Client: Which surface of the bacterial transcriptional activator HxlR does this antibody Fv cover?

Target: MRKLNSSNAQNQLQMITNCPLTSSLILINGRWKMIILWQINGGVIRFGELRRAIPLITEKMLTDQLRELERDGFVQRTIYPEVPPRVEYSLTPLAQSLIPILEQLLSWGEQNQAIDRVRQHYLGSDAKEA

Starting design: VH: QVQLQESGPGLVKPSQTLSLTCSFSGFSLENMMSIVGWIRQPSGKGLEWLAHIYGNDDIYYNPSLKSRLTISKDTSKNQVSLKITSVTAADTAVYFCARLAPLTIPFASWGQGTLVTVSS VL: DIQMTQSTSSLSASVGDRVTITCRASQSVDNRANWYQQKPGKAVKLLIYWANYLQSGVPSRFSGSGSGTDYTLTISSLQQEDFATYFCQQNYSRPWTFGQGTKLEIK

Folding the sequences together gives this model.
Amino acid sequence: MRKLNSSNAQNQLQMITNCPLTSSLILINGRWKMIILWQINGGVIRFGELRRAIPLITEKMLTDQLRELERDGFVQRTIYPEVPPRVEYSLTPLAQSLIPILEQLLSWGEQNQAIDRVRQHYLGSDAKEA
Amino acid sequence: QVQLQESGPGLVKPSQTLSLTCSFSGFSLENMMSIVGWIRQPSGKGLEWLAHIYGNDDIYYNPSLKSRLTISKDTSKNQVSLKITSVTAADTAVYFCARLAPLTIPFASWGQGTLVTVSS
Amino acid sequence: DIQMTQSTSSLSASVGDRVTITCRASQSVDNRANWYQQKPGKAVKLLIYWANYLQSGVPSRFSGSGSGTDYTLTISSLQQEDFATYFCQQNYSRPWTFGQGTKLEIK
Repeated sequence: MRKLNSSNAQNQLQMITNCPLTSSLILINGRWKMIILWQINGGVIRFGELRRAIPLITEKMLTDQLRELERDGFVQRTIYPEVPPRVEYSLTPLAQSLIPILEQLLSWGEQNQAIDRVRQHYLGSDAKEA
Repeated sequence: QVQLQESGPGLVKPSQTLSLTCSFSGFSLENMMSIVGWIRQPSGKGLEWLAHIYGNDDIYYNPSLKSRLTISKDTSKNQVSLKITSVTAADTAVYFCARLAPLTIPFASWGQGTLVTVSS
Repeated sequence: DIQMTQSTSSLSASVGDRVTITCRASQSVDNRANWYQQKPGKAVKLLIYWANYLQSGVPSRFSGSGSGTDYTLTISSLQQEDFATYFCQQNYSRPWTFGQGTKLEIK
């Protein structure tokens, strides 16, 4: 689907979303989604556990983020018919296939001092950690 | 570079508590994704996972040993400790600590190991 | 518990050979199979994680393959320094378990 009449900003947005790399990053972007995926991957699979494991996240924010992750095909919600019902979250095959790729990116960041690069250019208020 | 080193008593008498310390560098448990674990290997035998701990204090124990194991961390010292209570000769082994990869969770970097012998 | 079985306890090969070491899980581990190298008196080294991903710093002559219950480690051209015991391990379901090991000897 091509826009028939577009501004420069609309063309740039379409070019960004037509790139598989940038689209992939958009799907996992945000403060909370990577942390939530990480916790579920590590075995933290119930809402209450996730809320306790992720400091500063509100119940509303966790609910909204899980709904988005479910909508986008990364997380599956399962209800077990117990009394009371047990609700668990799991990574879908789509999300599981992303995990080794993210591990390699993490390793790249460690090898290239990504944290130090970010702190030097974006956080440079003081070097209180040294 | 990630480095880990185990320290322990070398010799422990039966029924006593075995205490091990892993000192590491090149990463920090202030990062909630960081993971340190313990593995042991009795002489001439295979490897057995014992426990691991996350920077966010999530802890997992091997169920067969859970009643005797305690893992803990001291984040400011870059140390993780393991205690095994009520030891017997079956606990004689080389004990390794290791950093687990944060996402795929294999044992990515290992210490050299420390031998612990349980003997009268 | 998931058992990991390495049916070959020792294997003899010459420098330059292609070597394959196998590992079978008692149930599917969904590619969560890892491979380690151990030499006497040395720290254990991760080679392959999640069936076929090469760990950073590991020579490209090492590769992994498999799915479901059956996994293999391949060394495409054996080098002198590859004498070691090789362990598979699953991290799909706790407790995480290792195979018994396959000792690779030069002949």

Consultant: It covers a mostly helical patch with both greasy and acidic side chains. Target Trp38 meets all three heavy-chain loops, CDR-H3 lies along target Ile99 to Glu110, and light-chain CDR-L2 rests on target Ile99 and Pro100. Numbering is sequential along each chain, not by an antibody scheme. Every structure and outcome here is a computed prediction, and nothing comes from an experiment.

Client: What does light-chain Tyr49Arg do in the framework?

Consultant: Computed binding goes down. The tyrosine only grazes target Pro100, Glu103 and Gln104, and the variant cannot be placed reliably, so contacts don't explain the loss.

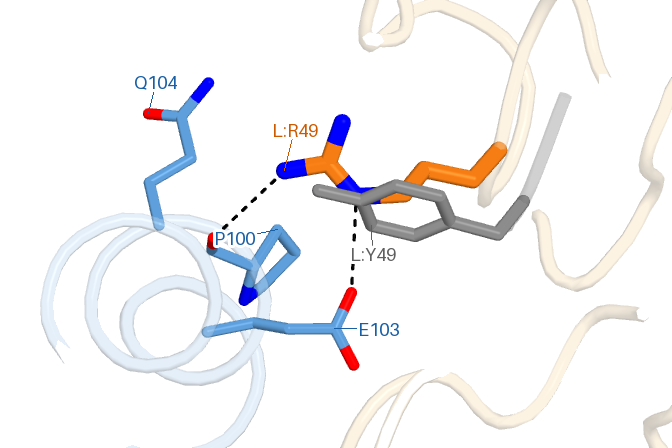
Light-chain Tyr49Arg, with the old side chain gray, the new one orange, and target Pro100, Glu103 and Gln104 blue. Dashes in these pictures mark polar contacts in a single prediction; the description keeps to bonds found in a majority of the models.

Client: And heavy-chain Asn56Gln + Leu103Arg, in CDR-H2 and CDR-H3?

Consultant: Computed binding goes down sharply. Heavy-chain Asn56 makes only faint contact, but Leu103 nestles against target Trp38, Leu102 and Glu103, with backbone hydrogen bonds to Asn41 and Glu103. No trustworthy complex emerges. A charge may suit that greasy spot poorly, though neither substitution is isolated.

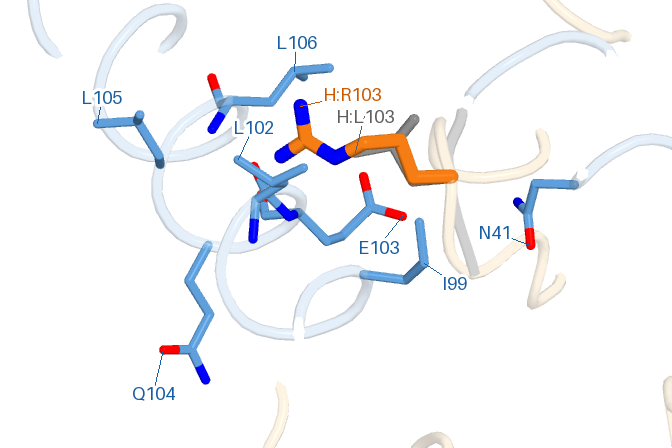
Heavy-chain Leu103Arg, overlaid on the earlier pose, near target Asn41, Leu102 and Glu103.

Client: How about heavy-chain Met33Trp + Pro102Tyr, in CDR-H1 and CDR-H3?

Consultant: That sends computed binding far down. Heavy-chain Met33 leans on target Trp38, while heavy-chain Pro102 touches target Leu106 and makes a backbone hydrogen bond to Trp38. The variant's placement is uncertain. Large rings may crowd the site, or losing proline may loosen the loop.

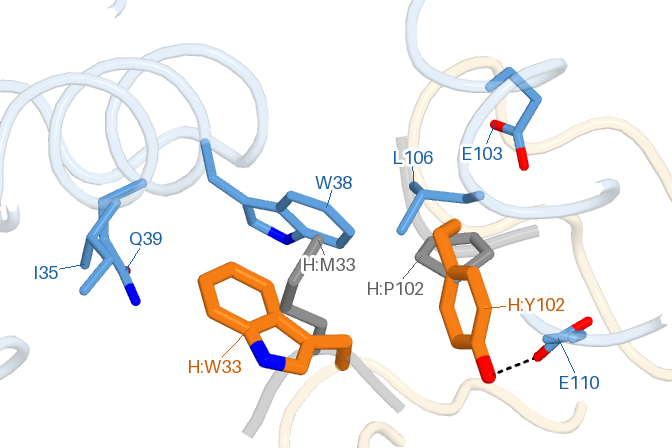
Heavy-chain Met33Trp + Pro102Tyr beside target Trp38, Glu103 and Leu106.

Client: What about heavy-chain Arg99His + Leu103His, both in CDR-H3?

Consultant: Computed binding again goes down steeply. The pair removes the arginine that forms a salt bridge with target Glu110, along with the leucine's hydrocarbon surface, and no dependable pose remains. Histidine, polar and mostly uncharged, plausibly replaces neither well.

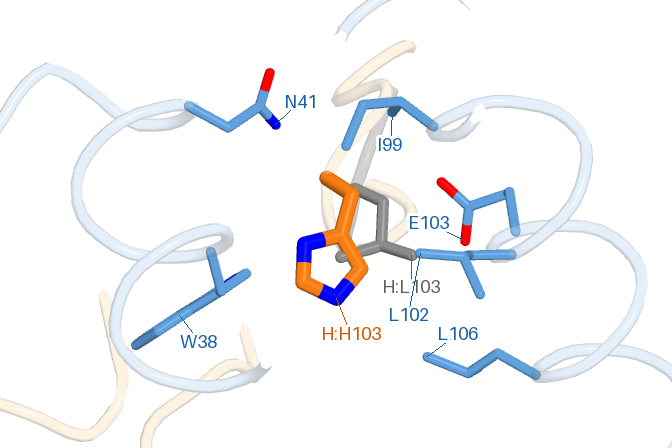
Heavy-chain Leu103His, overlaid on the earlier pose, near target Trp38, Leu102 and Glu103.

Client: And heavy-chain Met32Phe + Asp58Asn, in CDR-H1 and CDR-H2?

Consultant: Computed binding goes up, making this the running best. Phenylalanine rests on target Trp38, as methionine does. Aspartate merely brushes target Gln39 and Val44, whereas asparagine hydrogen-bonds to Gln39. Aromatic packing, the neutral amide or both could be responsible.

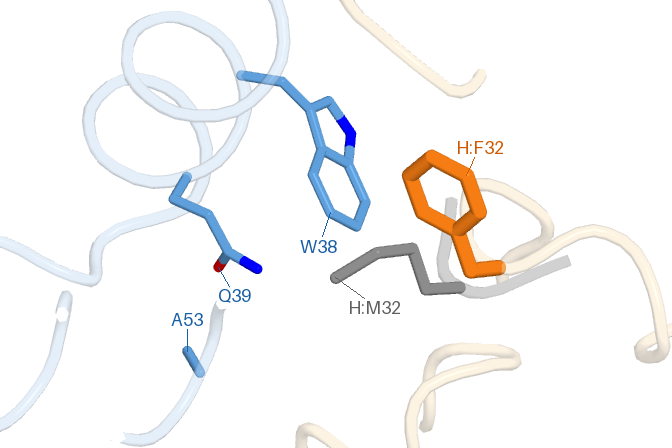
Heavy-chain Met32Phe beside target Trp38, Gln39 and Ala53.

Client: From there, what does heavy-chain Asn58Glu do?

Consultant: It takes computed binding down. The hydrogen bond to target Gln39 disappears, and glutamate only skims Gln39, Val44 and Ala53. Since aspartate also misses that bond, this position seems to prefer an amide to an acid.

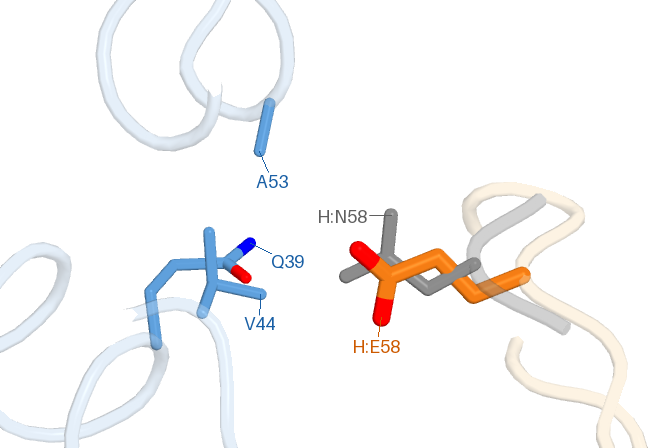
Heavy-chain Asn58Glu beside target Gln39, Val44 and Ala53.

Client: How does heavy-chain Ile105Leu fare in CDR-H3?

Consultant: Computed binding goes up, and the leucine is kept. Either isomer hardly reaches target Asn41 and Glu103, and heavy-chain Pro102 even loses its backbone hydrogen bond to target Trp38. The contacts leave this gain unexplained.

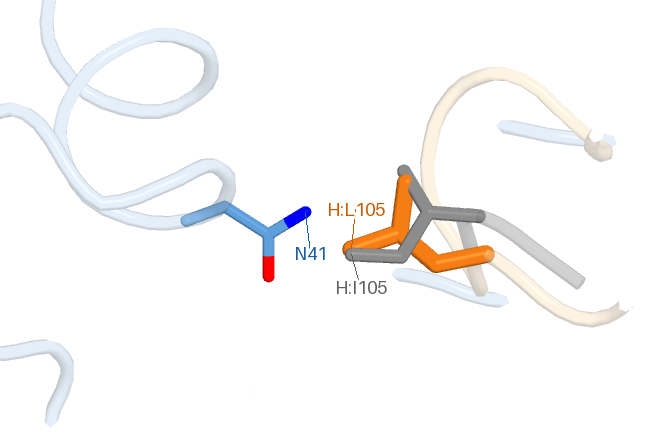
Heavy-chain Ile105Leu beside target Asn41.

Client: What about heavy-chain Glu30Phe + Met33Phe, in CDR-H1?

Consultant: Computed binding goes down. Heavy-chain position 30 has no lasting contact either way. Phe33 keeps the packing on target Trp38 and adds Leu106. Heavy-chain Phe32 also reaches target Pro55, and heavy-chain Pro102 regains its backbone bond. More contact evidently need not mean a better prediction.

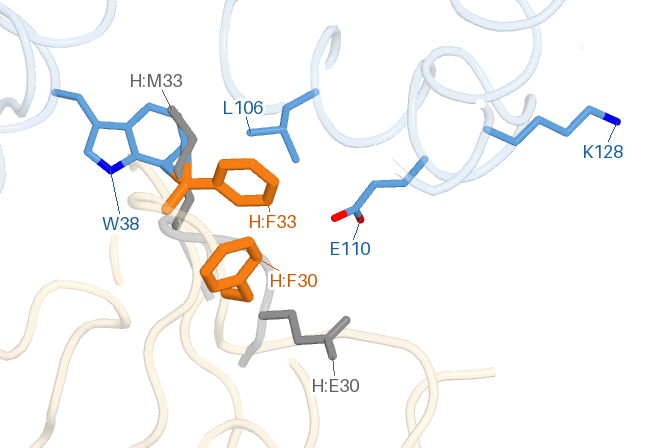
Heavy-chain Glu30Phe + Met33Phe with target Trp38, Leu106 and Glu110.

Client: And heavy-chain Asn56Tyr + light-chain Asp30Arg, the latter in CDR-L1?

Consultant: Computed binding goes down a long way. The faint contacts of heavy-chain position 56 shift from target Trp38 and Gln39 to Ile35 and Ala53, and light-chain position 30 stops grazing target Gln96. Heavy-chain Tyr60 loses its hydrogen bond to the target Gly42 backbone, and heavy-chain Thr104 leaves target Pro100, suggesting a wider disturbance from either substitution.

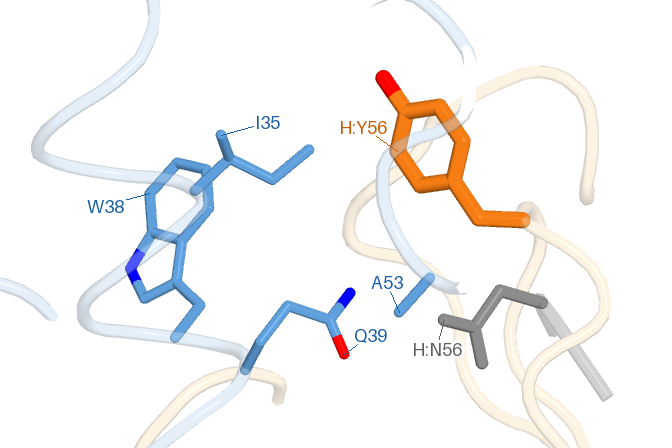
Heavy-chain Asn56Tyr among target Ile35, Trp38, Gln39 and Ala53.

Client: What happens with heavy-chain Leu105Gly + light-chain Asp30Asn?

Consultant: Computed binding holds about level, so the running best stays. Glycine keeps only a slight touch on target Glu103, while asparagine gains a hydrogen bond to target Gln96. The effects may cancel, or both may be small.

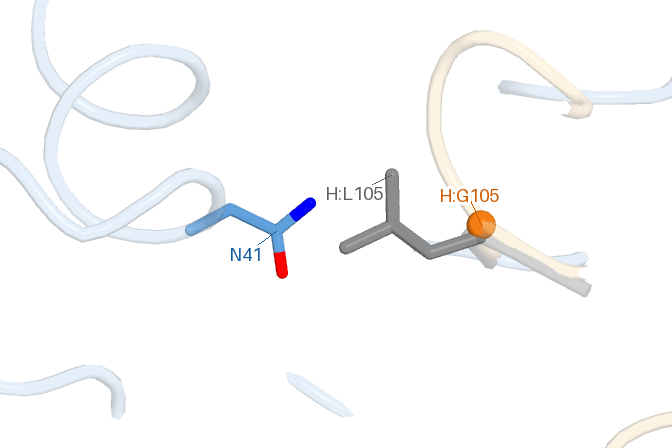
Heavy-chain Leu105Gly beside target Asn41.

Client: And heavy-chain Arg99Lys + light-chain Arg94Ser, the latter in CDR-L3?

Consultant: With those, computed binding goes down. Lysine keeps the charge but misses the salt bridge to target Glu110, and serine drops a hydrogen bond to the target Gly42 backbone, although heavy-chain Pro102 recovers its backbone bond. Arginine's reach and forked tip may matter at either site.

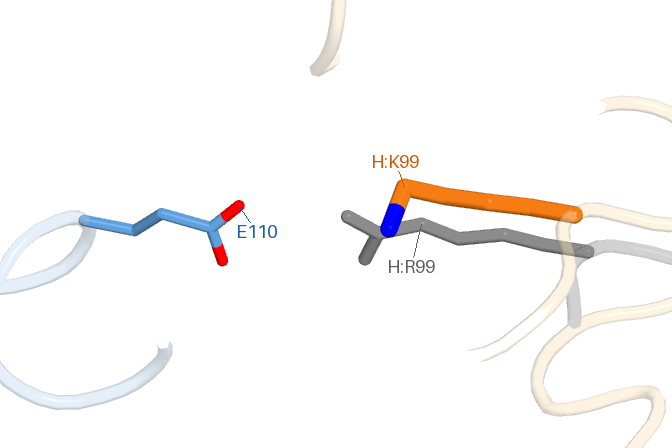
Heavy-chain Arg99Lys beside target Glu110.

Client: How about heavy-chain Asn58Trp + Thr104Val, in CDR-H2 and CDR-H3?

Consultant: Computed binding goes down. Tryptophan trades the hydrogen bond to target Gln39 for packing against Trp38, Gln39, Val44 and Ala53. Valine keeps threonine's packing and backbone bond and adds target Ile99, but lacks the hydroxyl that bonds to target Glu103. Added bulk apparently fails to repay the lost side-chain hydrogen bonds.

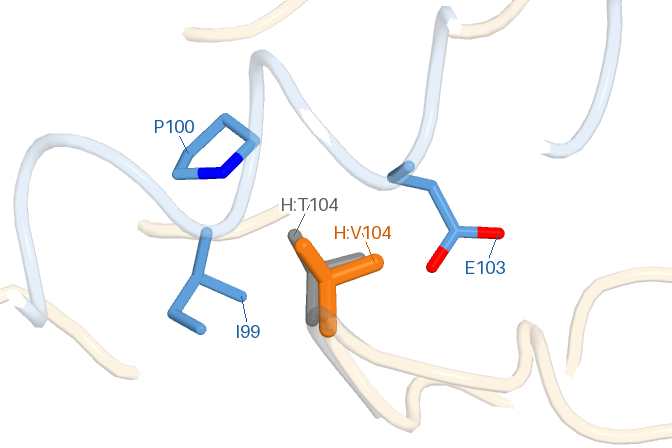
Heavy-chain Thr104Val beside target Ile99, Pro100 and Glu103.

Client: What about heavy-chain Tyr60Trp + light-chain Tyr53Ser, in CDR-H2 and CDR-L2?

Consultant: Computed binding goes up, and both join the running best. Tryptophan gives up the hydrogen bond to target Gly42 and lies against Gly42 and Gly43, while serine relinquishes target Pro100. Heavy-chain Pro102 gains target Glu103, and heavy-chain Leu103 leaves target Trp38. Glycines expose backbone that may suit a broad ring, but the credit cannot be divided.

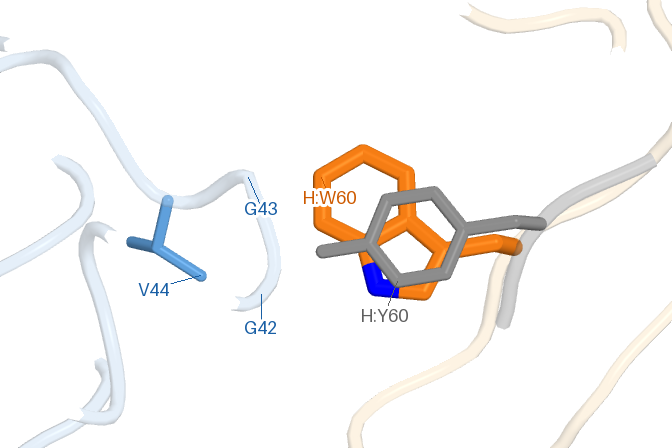
Heavy-chain Tyr60Trp beside target Gly42, Gly43 and Val44.

Client: And heavy-chain Asn56Asp + Trp60Tyr?

Consultant: That pair drives computed binding far down. Heavy-chain Asn56 by now rests on target Trp38. Aspartate instead hydrogen-bonds to target Gln39, and heavy-chain Asn58 loses that partner. Tyrosine exchanges the glycine packing for its former hydrogen bond, and CDR-H3 regains contact with target Trp38. Competition for Gln39 or the smaller ring could explain the drop.

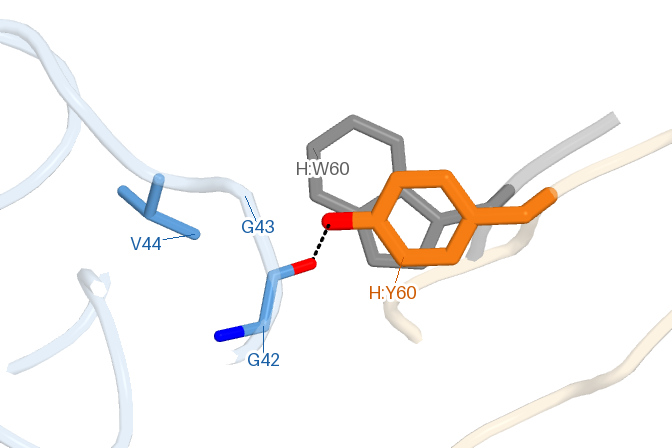
Heavy-chain Trp60Tyr beside target Gly42, Gly43 and Val44.

Client: What does heavy-chain Thr104Asn do?

Consultant: Computed binding goes down heavily. Threonine sits against target Pro100 and Glu103, holding Glu103 through side-chain and backbone hydrogen bonds. Asparagine yields no reliable complex. Polarity alone seems insufficient, and the compact pairing of hydroxyl and methyl probably matters.

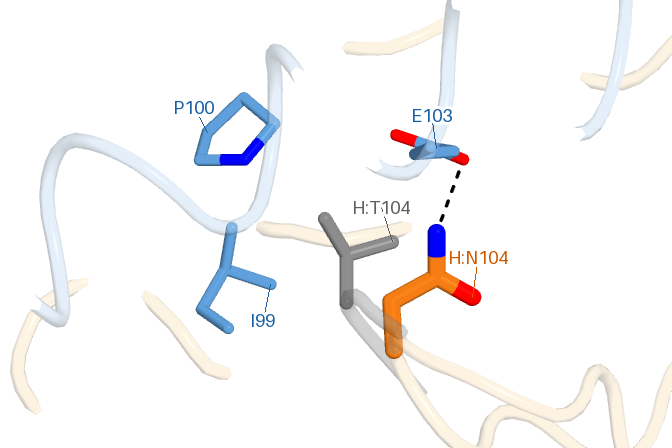
Heavy-chain Thr104Asn beside target Ile99, Pro100 and Glu103.

Client: Which design comes out best overall?

Consultant: The one carrying heavy-chain Met32Phe + Asp58Asn + Tyr60Trp + Ile105Leu and light-chain Tyr53Ser. Its computed binding is far above the start's, and its interface is predicted with confidence.

Final design: VH: QVQLQESGPGLVKPSQTLSLTCSFSGFSLENFMSIVGWIRQPSGKGLEWLAHIYGNDNIWYNPSLKSRLTISKDTSKNQVSLKITSVTAADTAVYFCARLAPLTLPFASWGQGTLVTVSS VL: DIQMTQSTSSLSASVGDRVTITCRASQSVDNRANWYQQKPGKAVKLLIYWANSLQSGVPSRFSGSGSGTDYTLTISSLQQEDFATYFCQQNYSRPWTFGQGTKLEIK

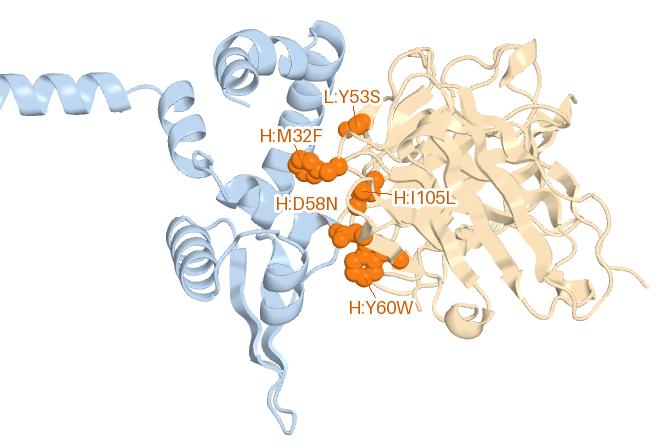
The final complex, with the target pale blue, the binder pale orange and side chains that differ from the start as orange spheres.

Client: So what does this target want from a binder?

Consultant: The predictions favor a CDR-H3 fitted closely to the helix around target Glu103. On the heavy chain, that means Pro102 against target Leu106, hydrophobic Leu103 against target Leu102, small, hydroxyl-bearing Thr104 bonding to target Glu103, and long, positive Arg99 reaching target Glu110.

Around that core, they favor surrounding target Trp38 with heavy-chain Phe32, Met33, Tyr54 and Asn56, offering target Gln39 an amide from heavy-chain position 58, and covering the target's glycines with heavy-chain Trp60. Leucine beats isoleucine at heavy-chain position 105, for unclear reasons. Light-chain Trp50 covers target Ile99 and Pro100, and light-chain Arg94 bonds to the target Gly42 backbone.

The predictions argue most directly against glutamate at heavy-chain position 58, asparagine at heavy-chain position 104 and arginine at light-chain position 49. Less certainly, because the substitutions come in pairs, they discourage charged or polar replacements for heavy-chain Leu103, aromatic rings in place of heavy-chain Met33, replacing heavy-chain Asn56, and giving up either contacting arginine.